Side-chain edits to a minibinder for a colicin D immunity protein domain

The target is a Streptobacillus protein containing a colicin D immunity protein domain, and the sequence here may cover only part of it. The binder is a helical miniprotein of 80 residues.

Target sequence: MELLKEMYENTYEYPKYCTDYVKRELIRLIEFFESGETRKSYIEEYIEEMIFELNDIQEIFWNGESDIDDFASKCIVNEITKIITKYRDDIDVDKVLINRKW

Starting binder: SKKNYEGLSKDEQKKAYKEQFYPNPLYQIVSFFMEIVKSKIKKLKEKGGDKDLIKFLEEILNILGQIRFKIVLQIEAEQQ

The two are predicted to dock like this:
């Protein structure tokens, strides 16, 4: 699975080491789903905690003279949505992403 | 990291984040070079400049950002 392809193709706007921090969170999400957790509230809590981590990761982008701007935000939301919907059909993606600051 | 950006635009949040590091001389020096490199990249792209040079400067900017990140981590560790 190639994650965040469009951000990795644009290393001037999104330094690779910054995008790597986001990719790491997406891989952890996949590993969480693969671990076999089935309880909806625990899954939603994990995703909400991941969003707080991504909010902190935005500061790493700022430090690299970059940003999780509208384009990057769409890329990340698309990847999260694809991962969630691959494993579950009962999670409201907009709801679990409500605390994002990007 | 700055935890409360309530009421601030994104540009104001970026400014608030960086302001905590401005007093550090290494942060200032790295930031200065990053601005020069970004300006050069922008001008080359606008004029259709040498693509290999642009790529090299983008790699330099990446390295500078990583160095600045390490400076930030050290500053934050000292502020415990």

The site on the target combines aromatic residues (Tyr12, Tyr17, Tyr21) with a largely polar, acidic stretch from Gln58 to Ile68, where a helix runs into a loop. All structures and binding outcomes here are predictions, untested by experiment. Each mutant is made from the best design so far and compared with it.

1. R68L+F69L presumably makes the binder inferior to the starting design. In the binder's third helix, Arg68 hydrogen-bonds to the side chain and backbone of target Asn63 and forms a salt bridge with target Glu65, whereas leucine only rests against Asn63. Binder Leu69 keeps the phenylalanine's contacts with target Tyr21 and Ile60. The lost polar bonds are the likelier cause, though a double mutant cannot establish that.

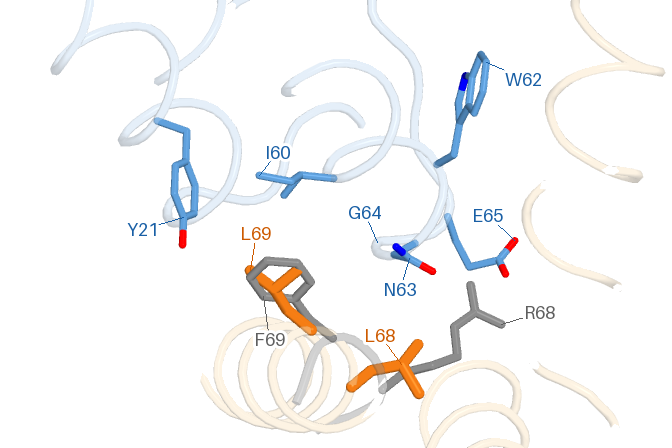
R68L+F69L near target Tyr21, Ile60, Asn63 and Glu65, with old side chains in gray, new ones in orange and target residues in blue. In every panel, a dashed line is a polar contact in that particular model; the text counts only contacts that most of the models share.

2. Scored K14W+I41V. Predicted verdict: loss. Lys14, in the binder's first helix, lies against target Trp62 and pairs with target Asp67, and tryptophan keeps only the Trp62 contact. In the second helix, shortening binder Ile41 to valine loses its hold on target Tyr12. Either edit could be responsible.

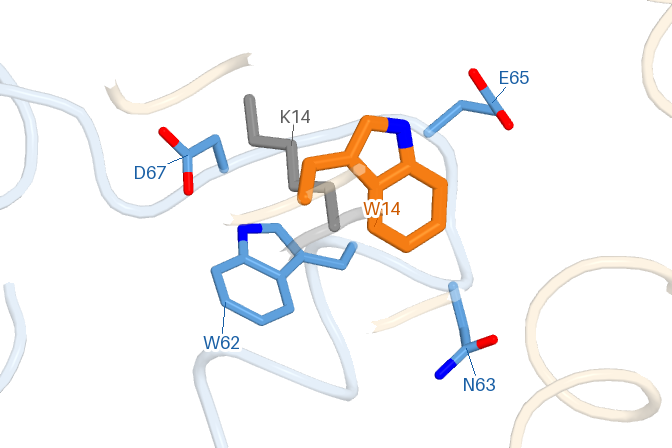
K14W with target Trp62, Asn63, Glu65 and Asp67.

3. Predicted binding after R68L alone deteriorates sharply. Leucine again touches target Asn63 but can neither donate side-chain hydrogen bonds nor pair with target Glu65. Binder Lys14 and Lys38 also lose their salt bridges, which suggests that the arginine helps position its neighbours against this acidic loop.

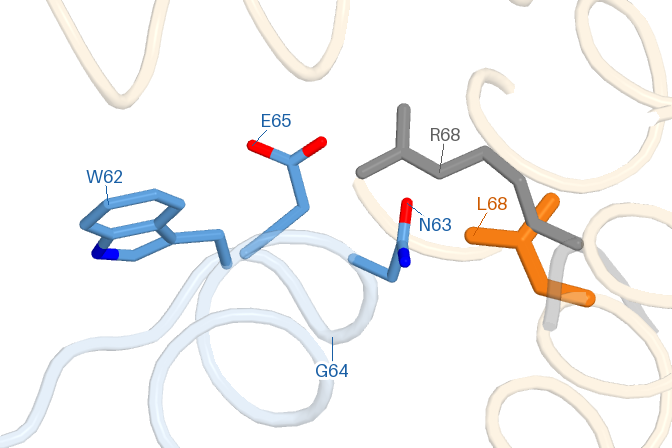
R68L with target Trp62, Asn63, Gly64 and Glu65.

4. The model suggests that F69L alone leaves affinity higher than before. Binder Leu69 still meets target Tyr21 and Ile60 and now reaches target Tyr17 too. A smaller, branched side chain may fit this hydrophobic patch better than a flat ring, and may also have softened the loss in mutant 1. F69L is carried forward.

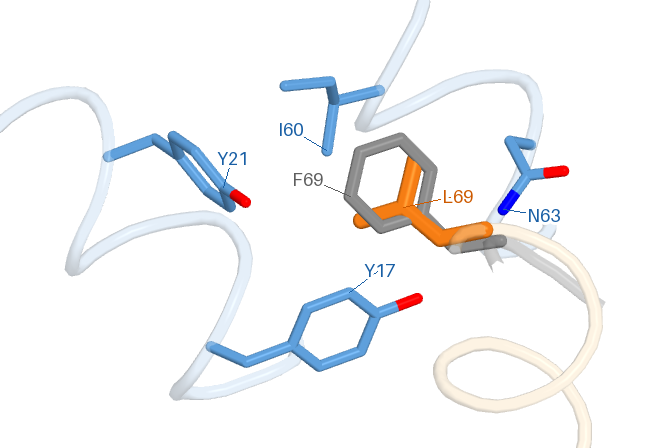
F69L among target Tyr17, Tyr21, Ile60 and Asn63.

5. K18A+R68T presumably yields a weaker binder than the best design so far. Binder Lys18, in the first helix, and Arg68 each give up a salt bridge to target Glu65, and binder Lys38 loses its bridge as well. Threonine touches target Asn63 without hydrogen-bonding to it, probably because it is too short. The cost of K18A itself cannot be separated out.

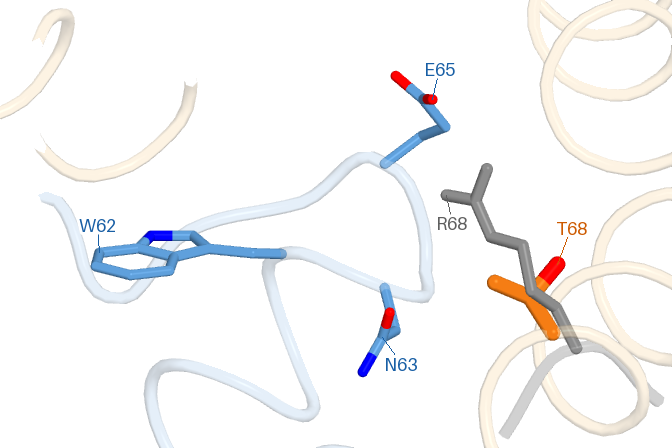
R68T with target Trp62, Asn63 and Glu65.

6. Scored M34V. Predicted verdict: neutral. Met34, in the binder's second helix, only grazes target Asn63 and Glu65 in the best design so far, while valine settles against Glu65. A nonpolar contact with this charged residue seems to add little, and methionine stays.

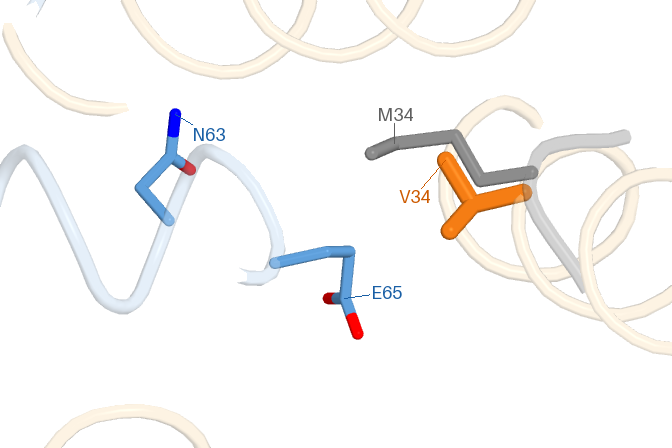
M34V beside target Asn63 and Glu65.

7. Modelled binding after K14L+Q66V deteriorates. Binder Leu14 stays against target Trp62 but cannot pair with target Asp67, and binder Lys10 loses its hydrogen bonds to target Gln58 and the Ile68 backbone. Val66, in the binder's third helix, touches target Tyr17 as glutamine does, so suspicion falls mainly on the missing lysine.

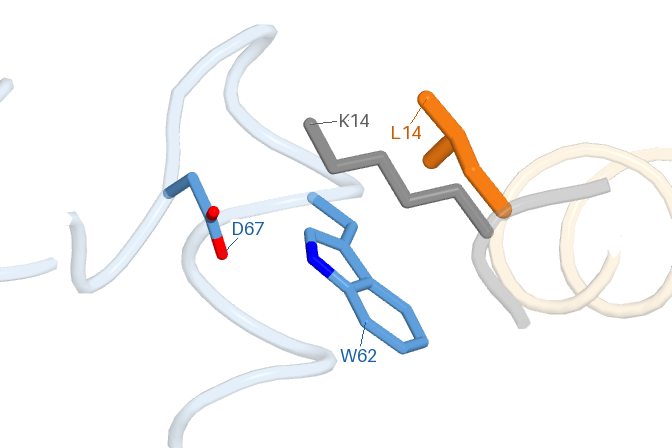
K14L with target Trp62 and Asp67.

8. The model suggests that S31A lowers affinity. Neither serine nor alanine at this position in the binder's second helix makes a lasting target contact, so direct contacts do not explain the result. The effect may be indirect, since binder Lys38 loses its salt bridge to target Glu65 and the binder's Gly65 backbone loses its hydrogen bond to target Asn63.

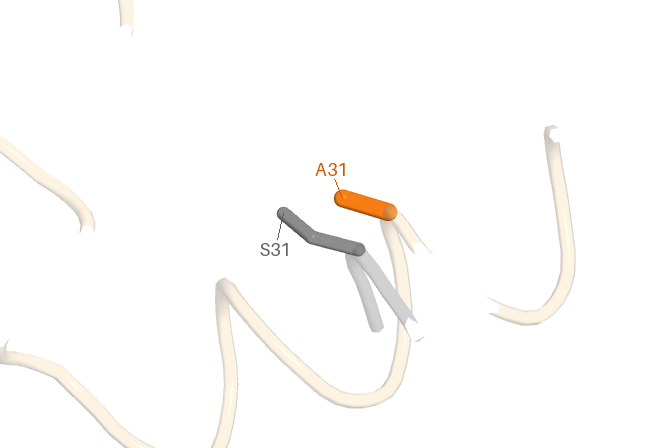
S31A, with no target residue near enough to be drawn.

9. R68E presumably leaves the binder far inferior to the best design so far. Glutamate hardly reaches target Asn63, and the arginine's hydrogen bonds and salt bridge vanish. Putting a negative charge near target Glu65 probably adds repulsion. With leucine also faring badly, this position appears to need a long, positively charged hydrogen-bond donor.

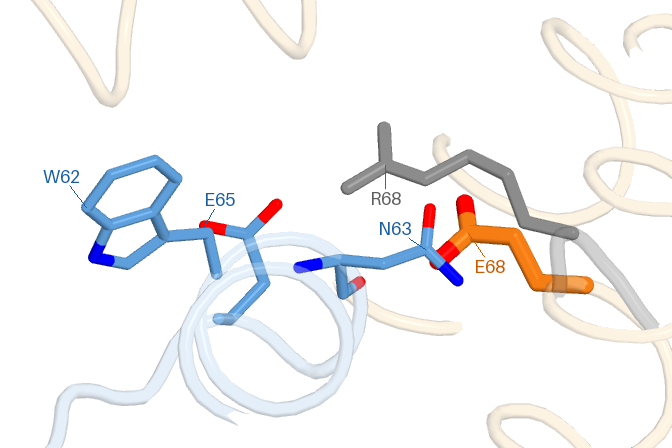
R68E with target Trp62, Asn63 and Glu65.

10. Scored Y27F. Predicted verdict: neutral. Either ring, in the binder's second helix, just brushes target Asn63. The tyrosine hydroxyl apparently contributes little in this design, and the edit is not kept.

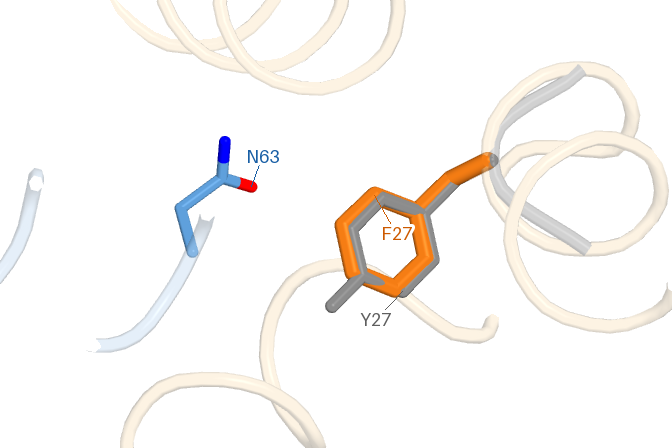
Y27F near target Asn63.

11. Computed binding after S1D+Q13N deteriorates. At the binder's N-terminus, Ser1 hydrogen-bonds to target Glu59 and, through its own backbone, to target Asp56. Aspartate holds neither, plausibly because like charges repel. In the first helix, binder Asn13 keeps little of the glutamine's contact with target Trp62, so both edits are suspects.

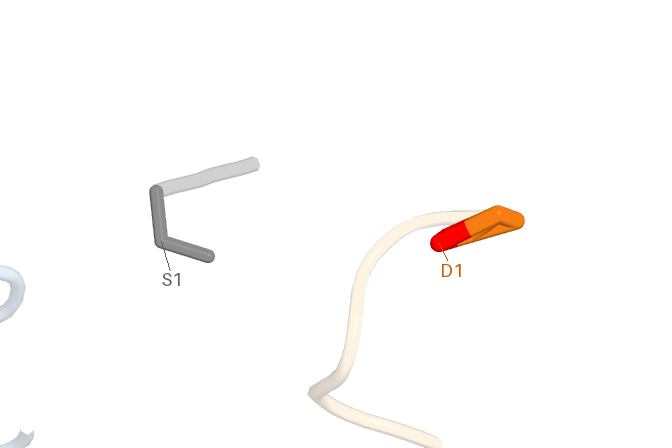
S1D, with the old binder laid onto the new pose and no target residue close enough to draw.

12. The model suggests that K14L alone leaves affinity lower than before, which is enough to account for mutant 7. Leucine preserves the contact with target Trp62 but loses the salt bridge to target Asp67, as tryptophan does. Lysine probably suits this spot because its carbon chain can lie along the ring while its charged tip reaches the acid.

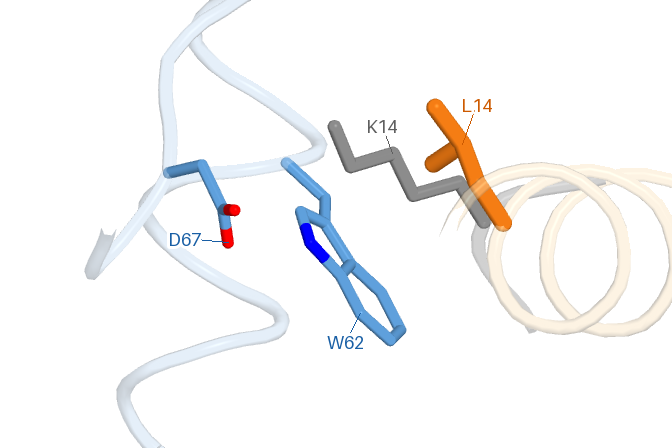
K14L on its own, beside target Trp62 and Asp67.

13. Q13N alone presumably makes the binder inferior to the best design so far. One methylene shorter than glutamine, asparagine scarcely reaches target Trp62, and binder Tyr5 loses its hydrogen bond to target Glu59. Length seems to matter even when the amide is retained. Since this edit is costly by itself, mutant 11 does not establish a penalty for S1D.

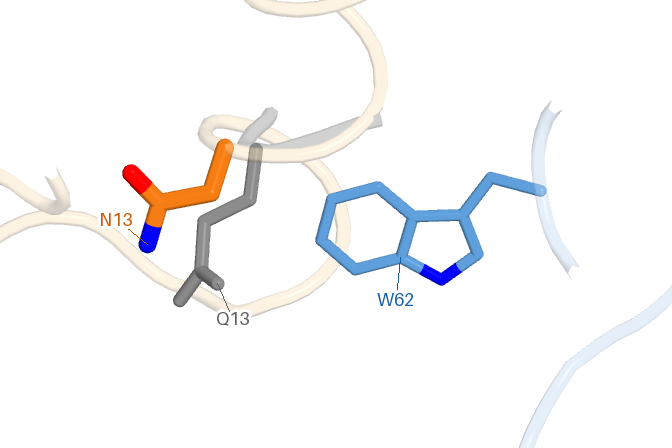
Q13N next to target Trp62.

14. Scored E35A+L61Y. Predicted verdict: gain. Alanine removes the negative charge of Glu35, in the binder's second helix, from beside target Glu65. In the third helix, binder Leu61 has no stable target contact at this stage, whereas tyrosine lies against target Pro15 and hydrogen-bonds to the target's Gly64 backbone. Binder Lys38 shifts from target Glu65 to Tyr12, which binder Lys45 now touches too. Reduced repulsion and the tyrosine's longer reach could both help, but neither edit is tested alone. Both are carried forward.

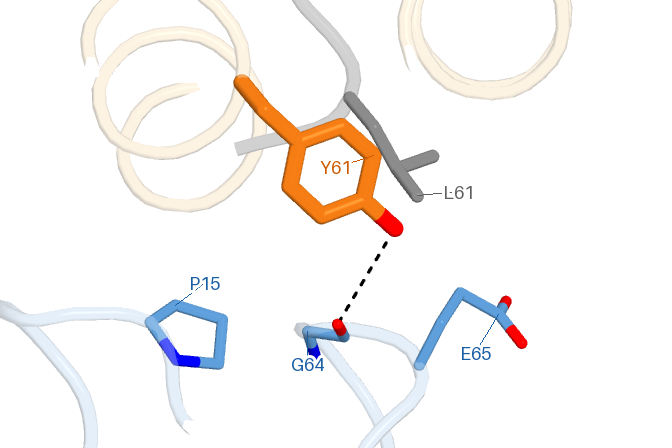
L61Y with target Pro15, Gly64 and Glu65.

15. Predicted binding after K2N+R68L deteriorates. Position 2, in the binder's N-terminal loop, stays clear of the target as either residue. Binder Leu68 again forfeits the hydrogen bonds to target Asn63 and the salt bridge to target Glu65. Binder Tyr17 and Tyr27 pick up hydrogen bonds to Asn63, but these apparently cannot replace the arginine.

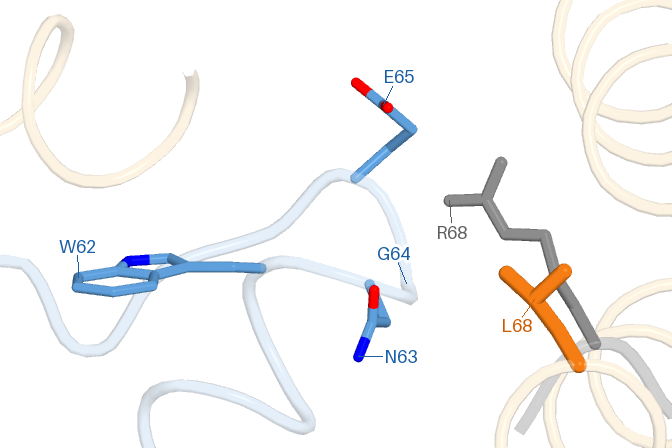
R68L from the K2N+R68L mutant, with target Trp62, Asn63, Gly64 and Glu65.

16. The model suggests that K40R+R68L also lowers affinity. Position 40, in the binder's second helix, keeps its charge and has no lasting target contact before or after. The interface changes match those of mutant 15, which points to the shared loss of binder Arg68 as the cause.

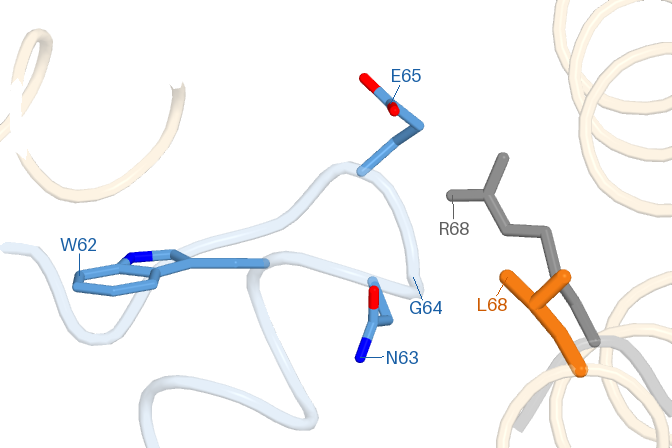
R68L from the K40R+R68L mutant, with target Trp62, Asn63, Gly64 and Glu65.

17. Q66E presumably leaves the binder on par with the best design so far. Binder Glu66 still lies against target Tyr17 and adds a hydrogen bond to it through its own backbone, while binder Lys38 and Lys45 lose touch with target Tyr12. These changes may cancel out, and glutamine stays.

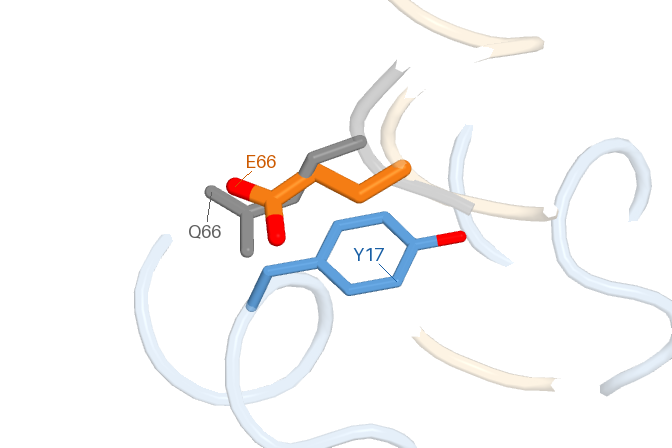
Q66E beside target Tyr17.

The best design overall is mutant 14, which carries E35A+L61Y+F69L relative to the start. It is predicted to bind far better than the starting design, and its interface is modelled with confidence.

Final binder: SKKNYEGLSKDEQKKAYKEQFYPNPLYQIVSFFMAIVKSKIKKLKEKGGDKDLIKFLEEIYNILGQIRLKIVLQIEAEQQ

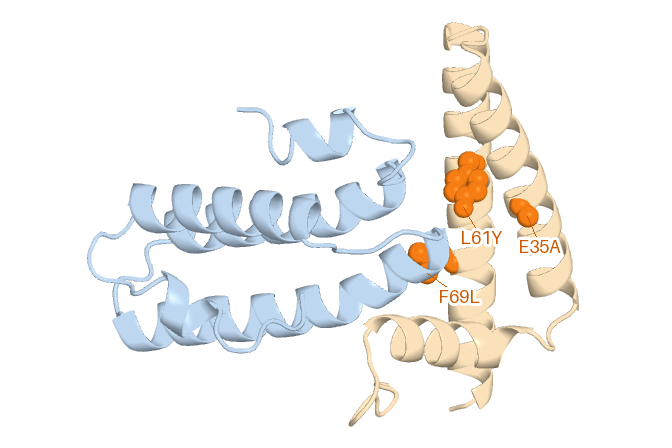
The whole final complex, with the target in pale blue, the binder in pale orange and side chains that differ from the start as orange spheres.

For this target, the predictions favor long, positively charged side chains facing the acidic loop. The clearest case is binder Arg68, which engages target Asn63 and Glu65, followed by binder Lys14, which spans target Trp62 and Asp67. Binder Lys10 and Lys18 make similar salt bridges, though neither is tested alone. At binder position 13, glutamine's reach to target Trp62 is preferred over asparagine's.

At the hydrophobic patch formed by target Tyr17, Tyr21 and Ile60, the models prefer leucine to phenylalanine at binder position 69. They also favor, as a pair, a tyrosine at binder position 61 that reaches target Pro15 and Gly64 and a neutral alanine at position 35. Binder positions 27, 34 and 66 tolerate the substitutions tried, with no predicted benefit.

The predictions argue against replacing binder Arg68 with a nonpolar or acidic residue, trading Lys14 for a hydrophobic one, or shortening Gln13. Even a residue with no target contact needs care, as the predicted loss from changing binder Ser31 shows.